Substitutions in a minibinder against a CoA-binding domain-containing protein

The target is a CoA-binding domain-containing protein from Chloroflexota.

Target sequence: MLQAKTIAVVGISEREDRASNYVSDYMQSEGYKIYPVNPNIDGWFGLKSHESIEDVPGKVDIVDVFRRSSNVMPVAKDAVAAGAKVLWLQQGIVNYEAAAFALNKGLTVVMDSCIMVEHKSMKLGL

Starting binder sequence: SRRERLAAVFRERFPEAAEKLRSPENRRALAALLDRVLENPDISQDSVGEEVLRILRDEPEQRKPFLQFFHEVHSLMLRARQ

In silico complex, binder last:
Amino acid sequence: MLQAKTIAVVGISEREDRASNYVSDYMQSEGYKIYPVNPNIDGWFGLKSHESIEDVPGKVDIVDVFRRSSNVMPVAKDAVAAGAKVLWLQQGIVNYEAAAFALNKGLTVVMDSCIMVEHKSMKLGL
Amino acid sequence: SRRERLAAVFRERFPEAAEKLRSPENRRALAALLDRVLENPDISQDSVGEEVLRILRDEPEQRKPFLQFFHEVHSLMLRARQ
Repeated sequence: MLQAKTIAVVGISEREDRASNYVSDYMQSEGYKIYPVNPNIDGWFGLKSHESIEDVPGKVDIVDVFRRSSNVMPVAKDAVAAGAKVLWLQQGIVNYEAAAFALNKGLTVVMDSCIMVEHKSMKLGL
Repeated sequence: SRRERLAAVFRERFPEAAEKLRSPENRRALAALLDRVLENPDISQDSVGEEVLRILRDEPEQRKPFLQFFHEVHSLMLRARQ
């Protein structure tokens, strides 16, 4: 996490009260480069939203997933194809088949965890 | 217990998190929300976020920090339930 620089956030929302919004805002404020990935929105706070991970113009370190558990496998495949280092399934998102797929392709997988919460824990030594 | 120690940590951190609040009524409502989340981690994450927005309608600059704060509280209290 601390060595990673870029995060593609799949399922990012413009809604102020959604975790995909305020968690991504936290990560951006901490110096990470955010690539919004959501075909249902045009942009996210002045950043272009991409339709898919493959459309992101640059290297992706972390694929951060805010999508229903049943819809994770296509994202895992896209993350592997993009050469991402980490597949991060946010809190409440569990898909063992997608996790196993990504692990077998050499990615680090974090599941059912909030990236903001883990980042805060590392900074505070908790 | 681990859960009780964690709850105590968040109660200790609340005054600092609330330091910039202008409204005593909003501070009281957020403190009550904290107690509800600490005592009942089965409360939905989305409902906590919606409540933060409702309480902080008149202090929009405080919405993001408290959304992040309550998300951290909720996430860690759920984890500590095990």

Every structure and every change in binding described here is a computed prediction, not a measurement.

Trial 1. According to the structural model, Q68→I/H71→M decreases binding relative to the starting design, which remains the parent, the best design so far. Both positions lie on binder helix 4. Q68 hydrogen-bonds to the backbone of target Y22 and lies against target Y22, Y26 and M116, whereas isoleucine reaches only M116. Methionine preserves the packing of H71 but not its hydrogen bond to target Y22. Binder E72 also loses its salt bridge to target K120, and new contacts from binder H74 and S75 apparently do not compensate.

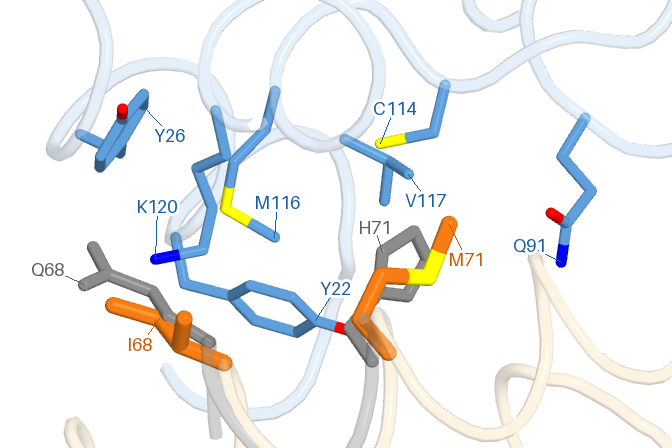
Binder Q68→I/H71→M near target Y22, Y26, Q91 and M116, with old side chains in gray, new ones in orange and target residues in blue. Only one of the repeated predictions is pictured each time, with dashes for its possible hydrogen bonds; only those that persist from model to model count as bonds in the text.

Trial 2. The E50→R/L76→R variant is predicted to bind more tightly than the parent. On binder helix 3, E50 pairs with target R18 but sits close to the like charge of target D17; arginine gives up both the pairing and the repulsion, and only grazes D17. On helix 4, R76 keeps the leucine's packing against target V117 and adds hydrogen bonds to that residue's backbone and to target S121. Either substitution could be responsible, and both are carried forward.

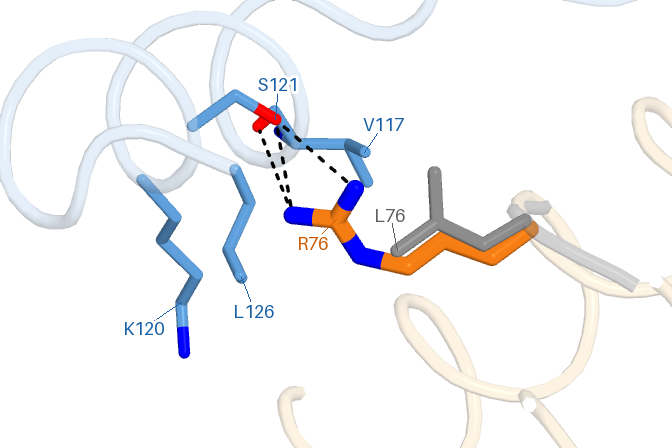
Binder L76→R beside target V117, K120, S121 and L126.

Trial 3. Versus the parent, H71→I/R76→M is expected to bind far worse. In the parent, binder H71 hydrogen-bonds to target Y22, and binder R76 to target V117 and S121. Neither hydrophobic replacement can make those bonds, which is a plausible cause, but the variant cannot be placed reliably on the target, so its contacts are unknown.

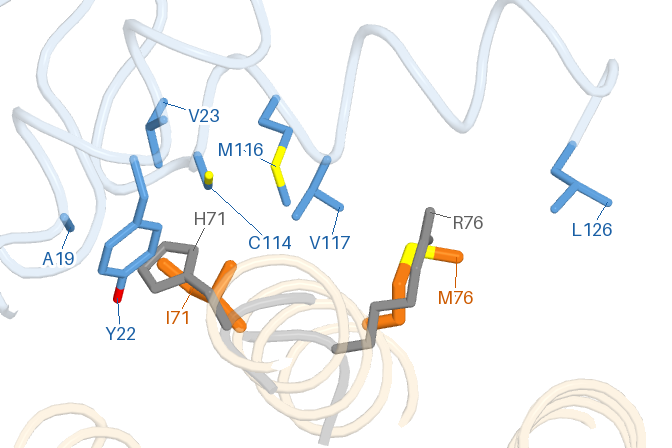
Binder H71→I/R76→M among target Y22, C114, M116 and V117.

Trial 4. In the model, R63→Y greatly decreases binding. R63, on binder helix 4, lies against target E16 and forms a salt bridge with it. With tyrosine there, no dependable complex emerges. Since this is the only substitution, the position clearly matters to the prediction, probably because a neutral ring cannot replace a flexible cation beside a carboxylate.

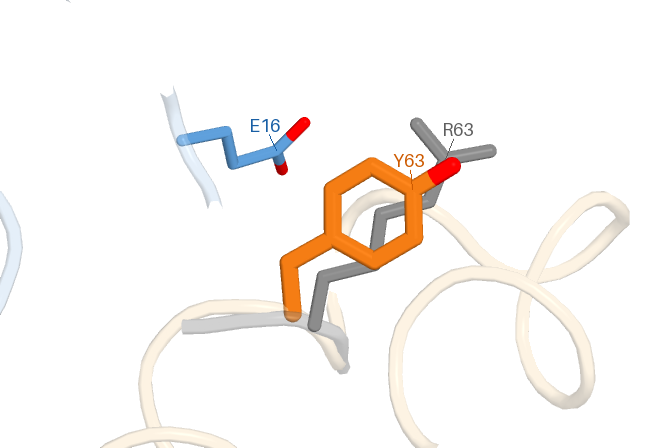
Binder R63→Y beside target E16, with the variant superposed on the parent's pose.

Trial 5. The K64→T/S75→Y variant is computed to bind more tightly than the parent. On binder helix 4, S75 offers just a hydrogen bond to target Q91, while tyrosine spreads across target Q91, S113, C114 and V117 and bonds to the C114 backbone. T64 still touches target D25 but loses the lysine's salt bridge. Nearby, binder Q68 and H71 gain hydrogen bonds to target D25 and Q91 respectively, while H71 leaves target C114 and binder R79 loses its salt bridge to target E118. The ring's broader contact is the likeliest benefit, though it is not tested separately. Both substitutions enter the parent.

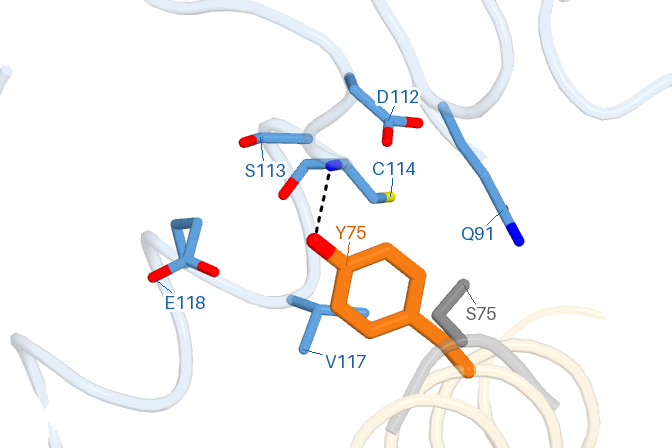
Binder S75→Y with target Q91, S113, C114, V117 and E118.

Trial 6. Against the parent, R27→A/Q45→I is predicted to bind much worse. R27, on binder helix 2, has no consistent contact with the target, and Q45, on helix 3, only brushes target Q91. The variant has no trustworthy docked position, and these slight contacts do not explain so large a loss.

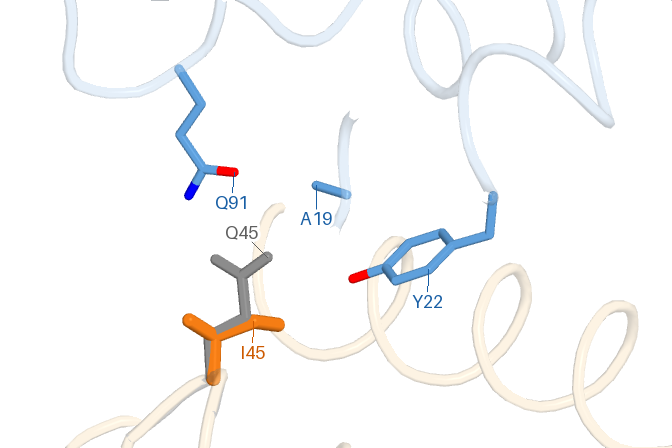
Binder Q45→I near target A19, Y22 and Q91, with the variant superposed on the parent's pose.

Trial 7. According to the model, S44→D leaves binding essentially unaffected. The position is in a binder loop, and neither serine nor aspartate makes lasting contact with the target, which is consistent with the added charge being tolerated. The parent keeps S44.

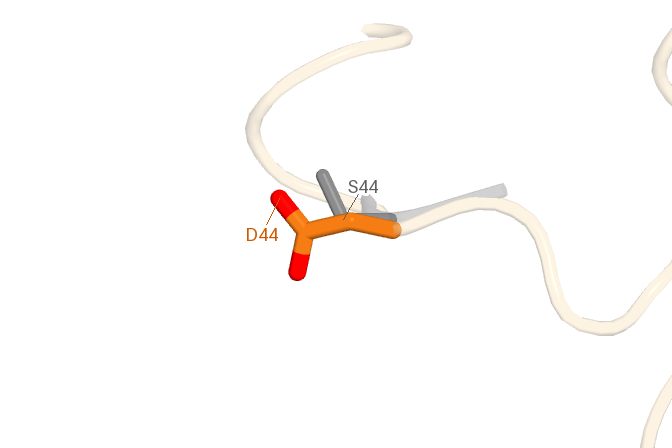
Binder S44→D, with no target residue close enough to draw.

Trial 8. Taken alone, Q45→I is expected to bind far less tightly than the parent. The light touch on target Q91 disappears and the binder shifts: its R63 and L67 no longer lie against target E16, and its Q68 loses the hydrogen bond to target D25. This substitution could therefore account for trial 6 by itself. Glutamine may help set the binder's orientation in a way that a branched hydrocarbon cannot.

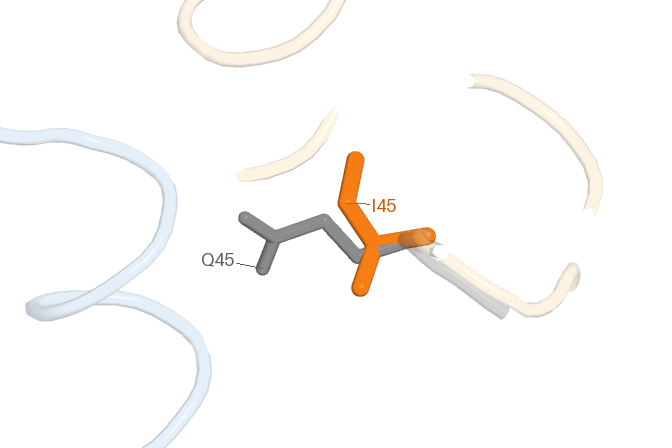
Binder Q45→I, with the parent superposed on the new pose and no target residue close enough to draw.

Trial 9. Compared with the parent, R63→Y/E72→Y binds far worse in the prediction. The substitutions remove the helix 4 salt bridges from binder R63 to target E16 and from binder E72 to target K120. The binder adopts a different pose, with Y63 against target A100 and Y72 making no steady contact. R63→Y is damaging by itself, so the cost of changing E72 remains unknown.

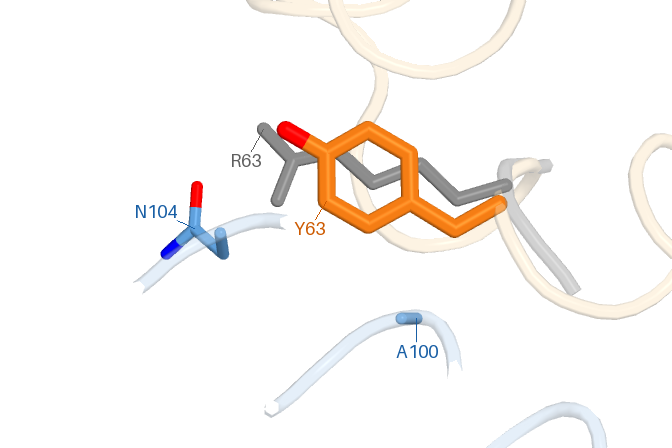
Binder R63→Y near target A100 and N104, with the parent superposed on the new pose.

Trial 10. The model indicates that F10→L increases binding. Neither phenylalanine nor leucine at this position on binder helix 1 touches the target consistently, so the contacts do not explain the gain. A smaller side chain might let the binder's helices settle differently, but that is conjecture. L10 is carried forward.

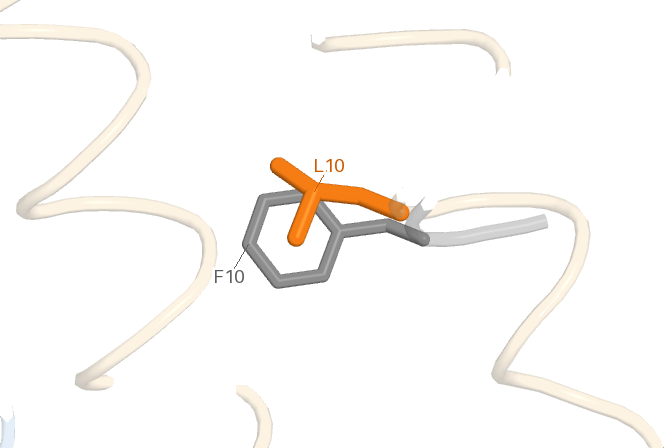
Binder F10→L, with no target residue close enough to draw.

Trial 11. The R50→E/E61→A variant is predicted to bind much less tightly than the parent. Neither binder R50 nor E61, on helix 4, has a steady target contact in the parent, and the variant yields no reliable complex. Glutamate at 50 could restore the repulsion with target D17, but the starting design docks with that glutamate, so E61→A or the intervening substitutions may also matter.

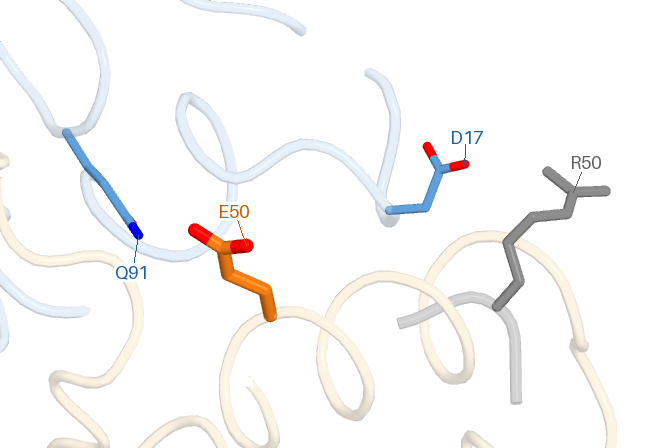
Binder R50→E near target D17 and Q91, with the variant superposed on the parent's pose.

Trial 12. Versus the parent, R76→M/R79→H is computed to bind far worse. On binder helix 4, R76 rests on target V117 and hydrogen-bonds to target S121, while R79 bonds to the backbone of target D112. Methionine only skims V117, and histidine scarcely reaches target Q91 and D112. Binder Q68 and H71 also lose their bonds to target D25 and Q91. Arginine's combination of reach and hydrogen-bond donors seems useful here, though the two substitutions cannot be separated.

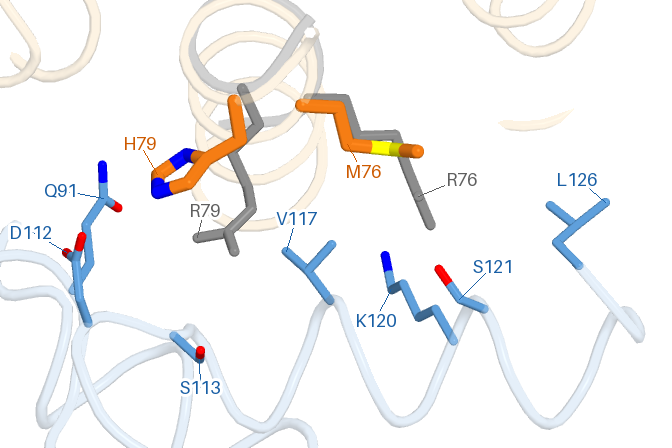
Binder R76→M/R79→H with target Q91, D112, V117 and S121.

Trial 13. As modelled, R63→S/Y75→T sharply decreases binding. Binder R63 loses its salt bridge to target E16, and the broad contact of binder Y75, which in this parent includes a hydrogen bond to target E118, also goes. The binder docks differently, with neither new residue engaging the target. Both side chains are probably too short to reach the old partners.

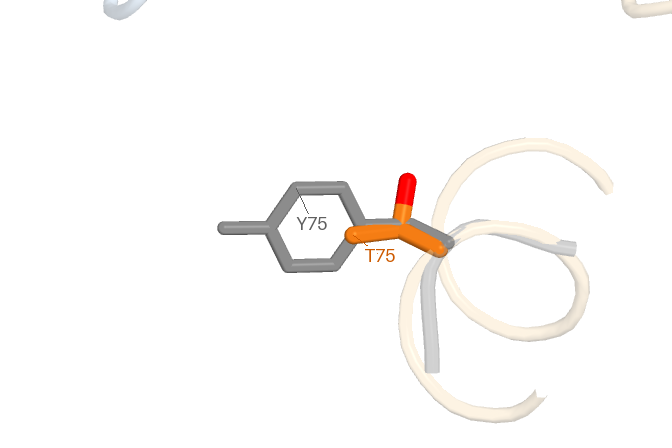
Binder Y75→T, with the parent superposed on the new pose and no target residue close enough to draw.

Trial 14. The R13→K/R76→L variant is expected to bind less tightly than the parent. R13, on binder helix 1, sits near the like charge of target K120, and lysine has no such steady approach, which should if anything help. Leucine at binder position 76 still rests on target V117 but cannot hydrogen-bond to target S121. That lost bond is the more plausible cause, in keeping with trials 2 and 12, although position 76 is not changed alone.

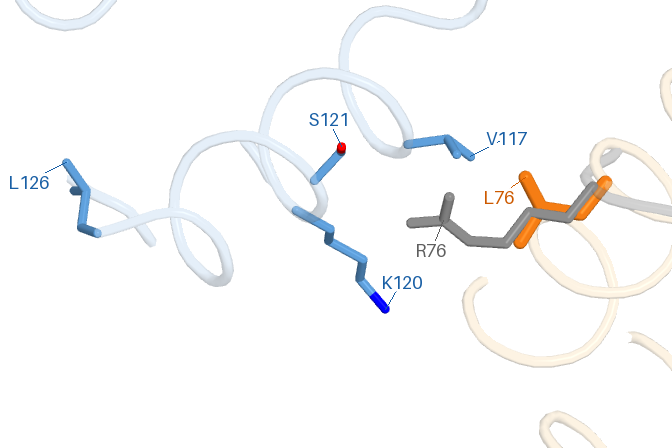
Binder R76→L beside target V117, K120, S121 and L126.

Trial 15. Relative to the parent, V73→A/Y75→S is predicted to bind far worse. Position 73 on binder helix 4 has no steady target contact as either valine or alanine. Serine at 75 loses everything the tyrosine touches, and the pose changes. Removing the ring is the obvious suspect, but earlier parents dock with S75, so V73→A or the other intervening changes may contribute.

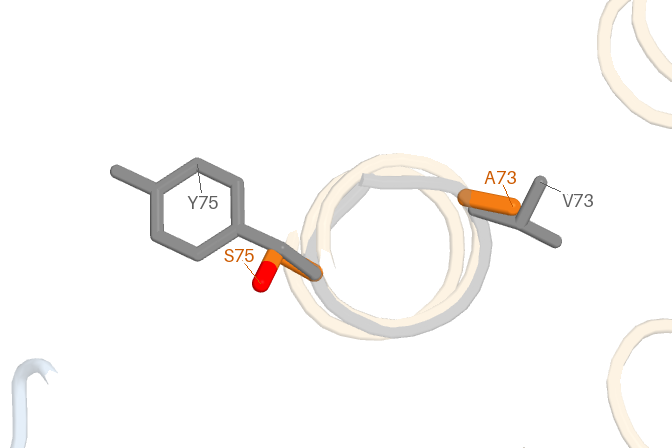
Binder V73→A/Y75→S, with the parent superposed on the new pose and no target residue close enough to draw.

Trial 16. According to the structural model, R63→G/Y75→Q greatly decreases binding. Glycine has no side chain to pair with target E16 and generally destabilizes helices. Glutamine can hydrogen-bond but lacks the tyrosine's flat packing surface, and in the altered pose it only grazes target M111. As in trial 13, the loss cannot be divided between the two binder positions.

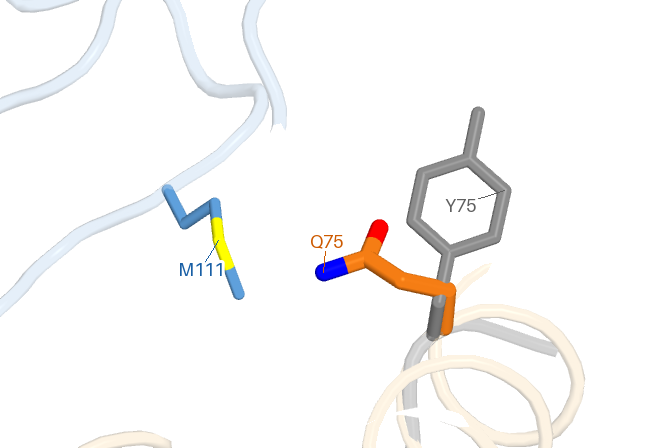
Binder Y75→Q near target M111, with the parent superposed on the new pose.

Trial 17. On its own, Q68→E is computed to bind far less tightly than the parent. Binder Q68 hydrogen-bonds to target D25 and the target Y22 backbone while lying against target Y22, Y26 and M116. Glutamate has almost the same shape, yet gives no credible pose. The likely reason is that it removes the amide donor and brings a negative charge up to D25.

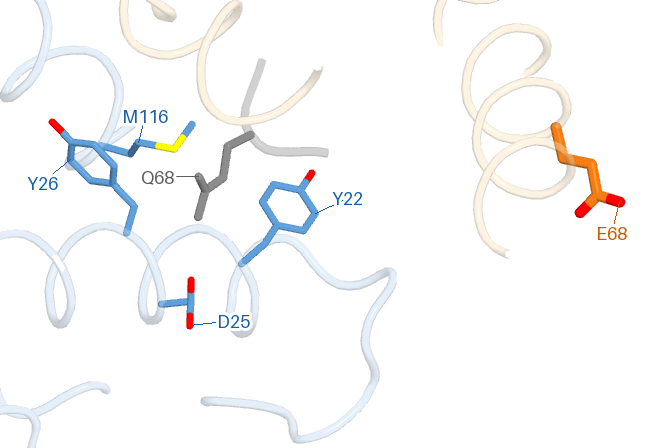
Binder Q68→E with target Y22, D25, Y26 and M116, with the variant superposed on the parent's pose.

Trial 18. Versus the parent, H71→I is expected to bind much worse. Binder H71 hydrogen-bonds to target Y22 and Q91 and lies against target Y22 and M116. The isoleucine variant cannot be docked with confidence, echoing trial 3 without the second substitution. Together with methionine in trial 1, this suggests that the site needs polar bonding as well as bulk.

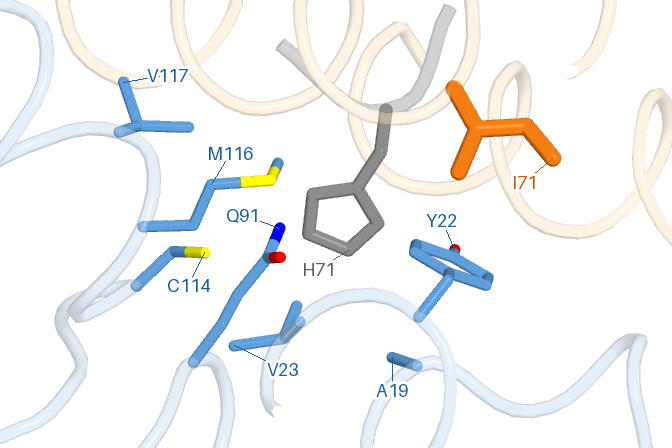
Binder H71→I among target Y22, Q91, C114 and M116, with the variant superposed on the parent's pose.

Trial 19. In the model, L67→A severely decreases binding. L67, on binder helix 4, sits against target E16 and Y22, and trimming it to a methyl group leaves no well-defined complex. Alanine suits a helix, so the loss more probably reflects missing nonpolar contact with the tyrosine ring and the aliphatic part of the glutamate.

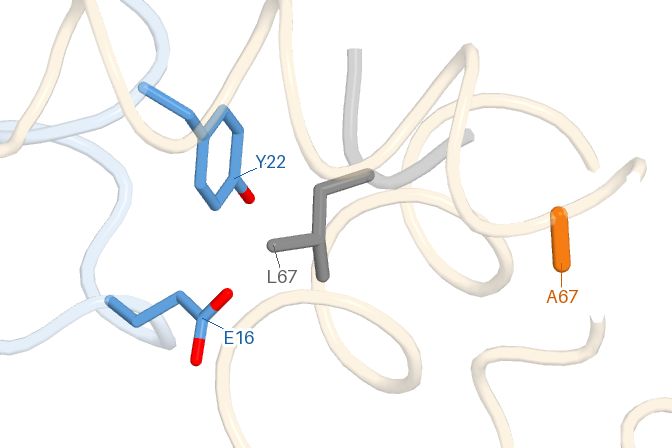
Binder L67→A beside target E16 and Y22, with the variant superposed on the parent's pose.

The best design overall is the one from trial 10. It carries F10→L/E50→R/K64→T/S75→Y/L76→R, has a confidently modelled interface, and is predicted to bind far better than the starting design.

Final binder sequence: SRRERLAAVLRERFPEAAEKLRSPENRRALAALLDRVLENPDISQDSVGREVLRILRDEPEQRTPFLQFFHEVHYRMLRARQ

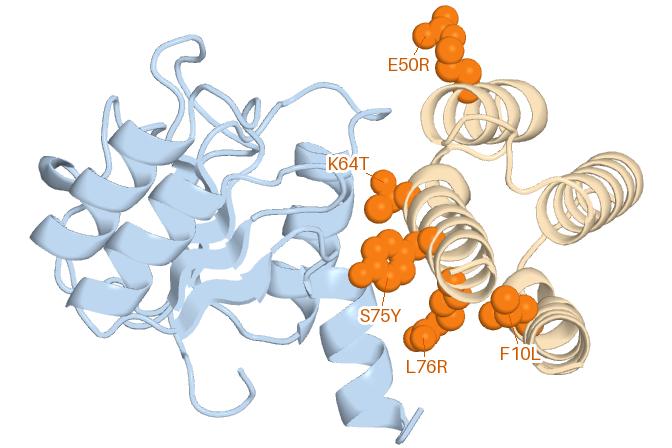
The whole final complex, with the target in pale blue, the binder in pale orange and the side chains that differ from the start as orange spheres.

The predictions favor a binder that presents helix 4 to the target with a mixture of packing and specific polar bonds. Single substitutions give the firmest evidence: arginine at binder position 63 to pair with target E16, leucine at 67 against target E16 and Y22, glutamine at 68 to bond with target Y22 and D25, and histidine at 71 between target Y22 and Q91. On helix 3, glutamine at 45 is also favored, and it hydrogen-bonds to target Q91 in the final model.

Paired substitutions support, less directly, tyrosine at binder position 75 across target Q91, S113, C114 and V117, and arginine at 76 reaching target V117 and S121. They are also consistent with avoiding an acid at 50, near target D17, and with keeping binder E72 and R79. Threonine serves at binder position 64 without a salt bridge, and leucine is preferred to phenylalanine at 10 for reasons the contacts do not reveal.

The predictions disfavor isoleucine at binder positions 45 and 71, an acid at 68, an uncharged residue at 63, and a smaller side chain at 67 or, probably, at 75. In general, they favor added packing where the neighboring hydrogen bonds are preserved.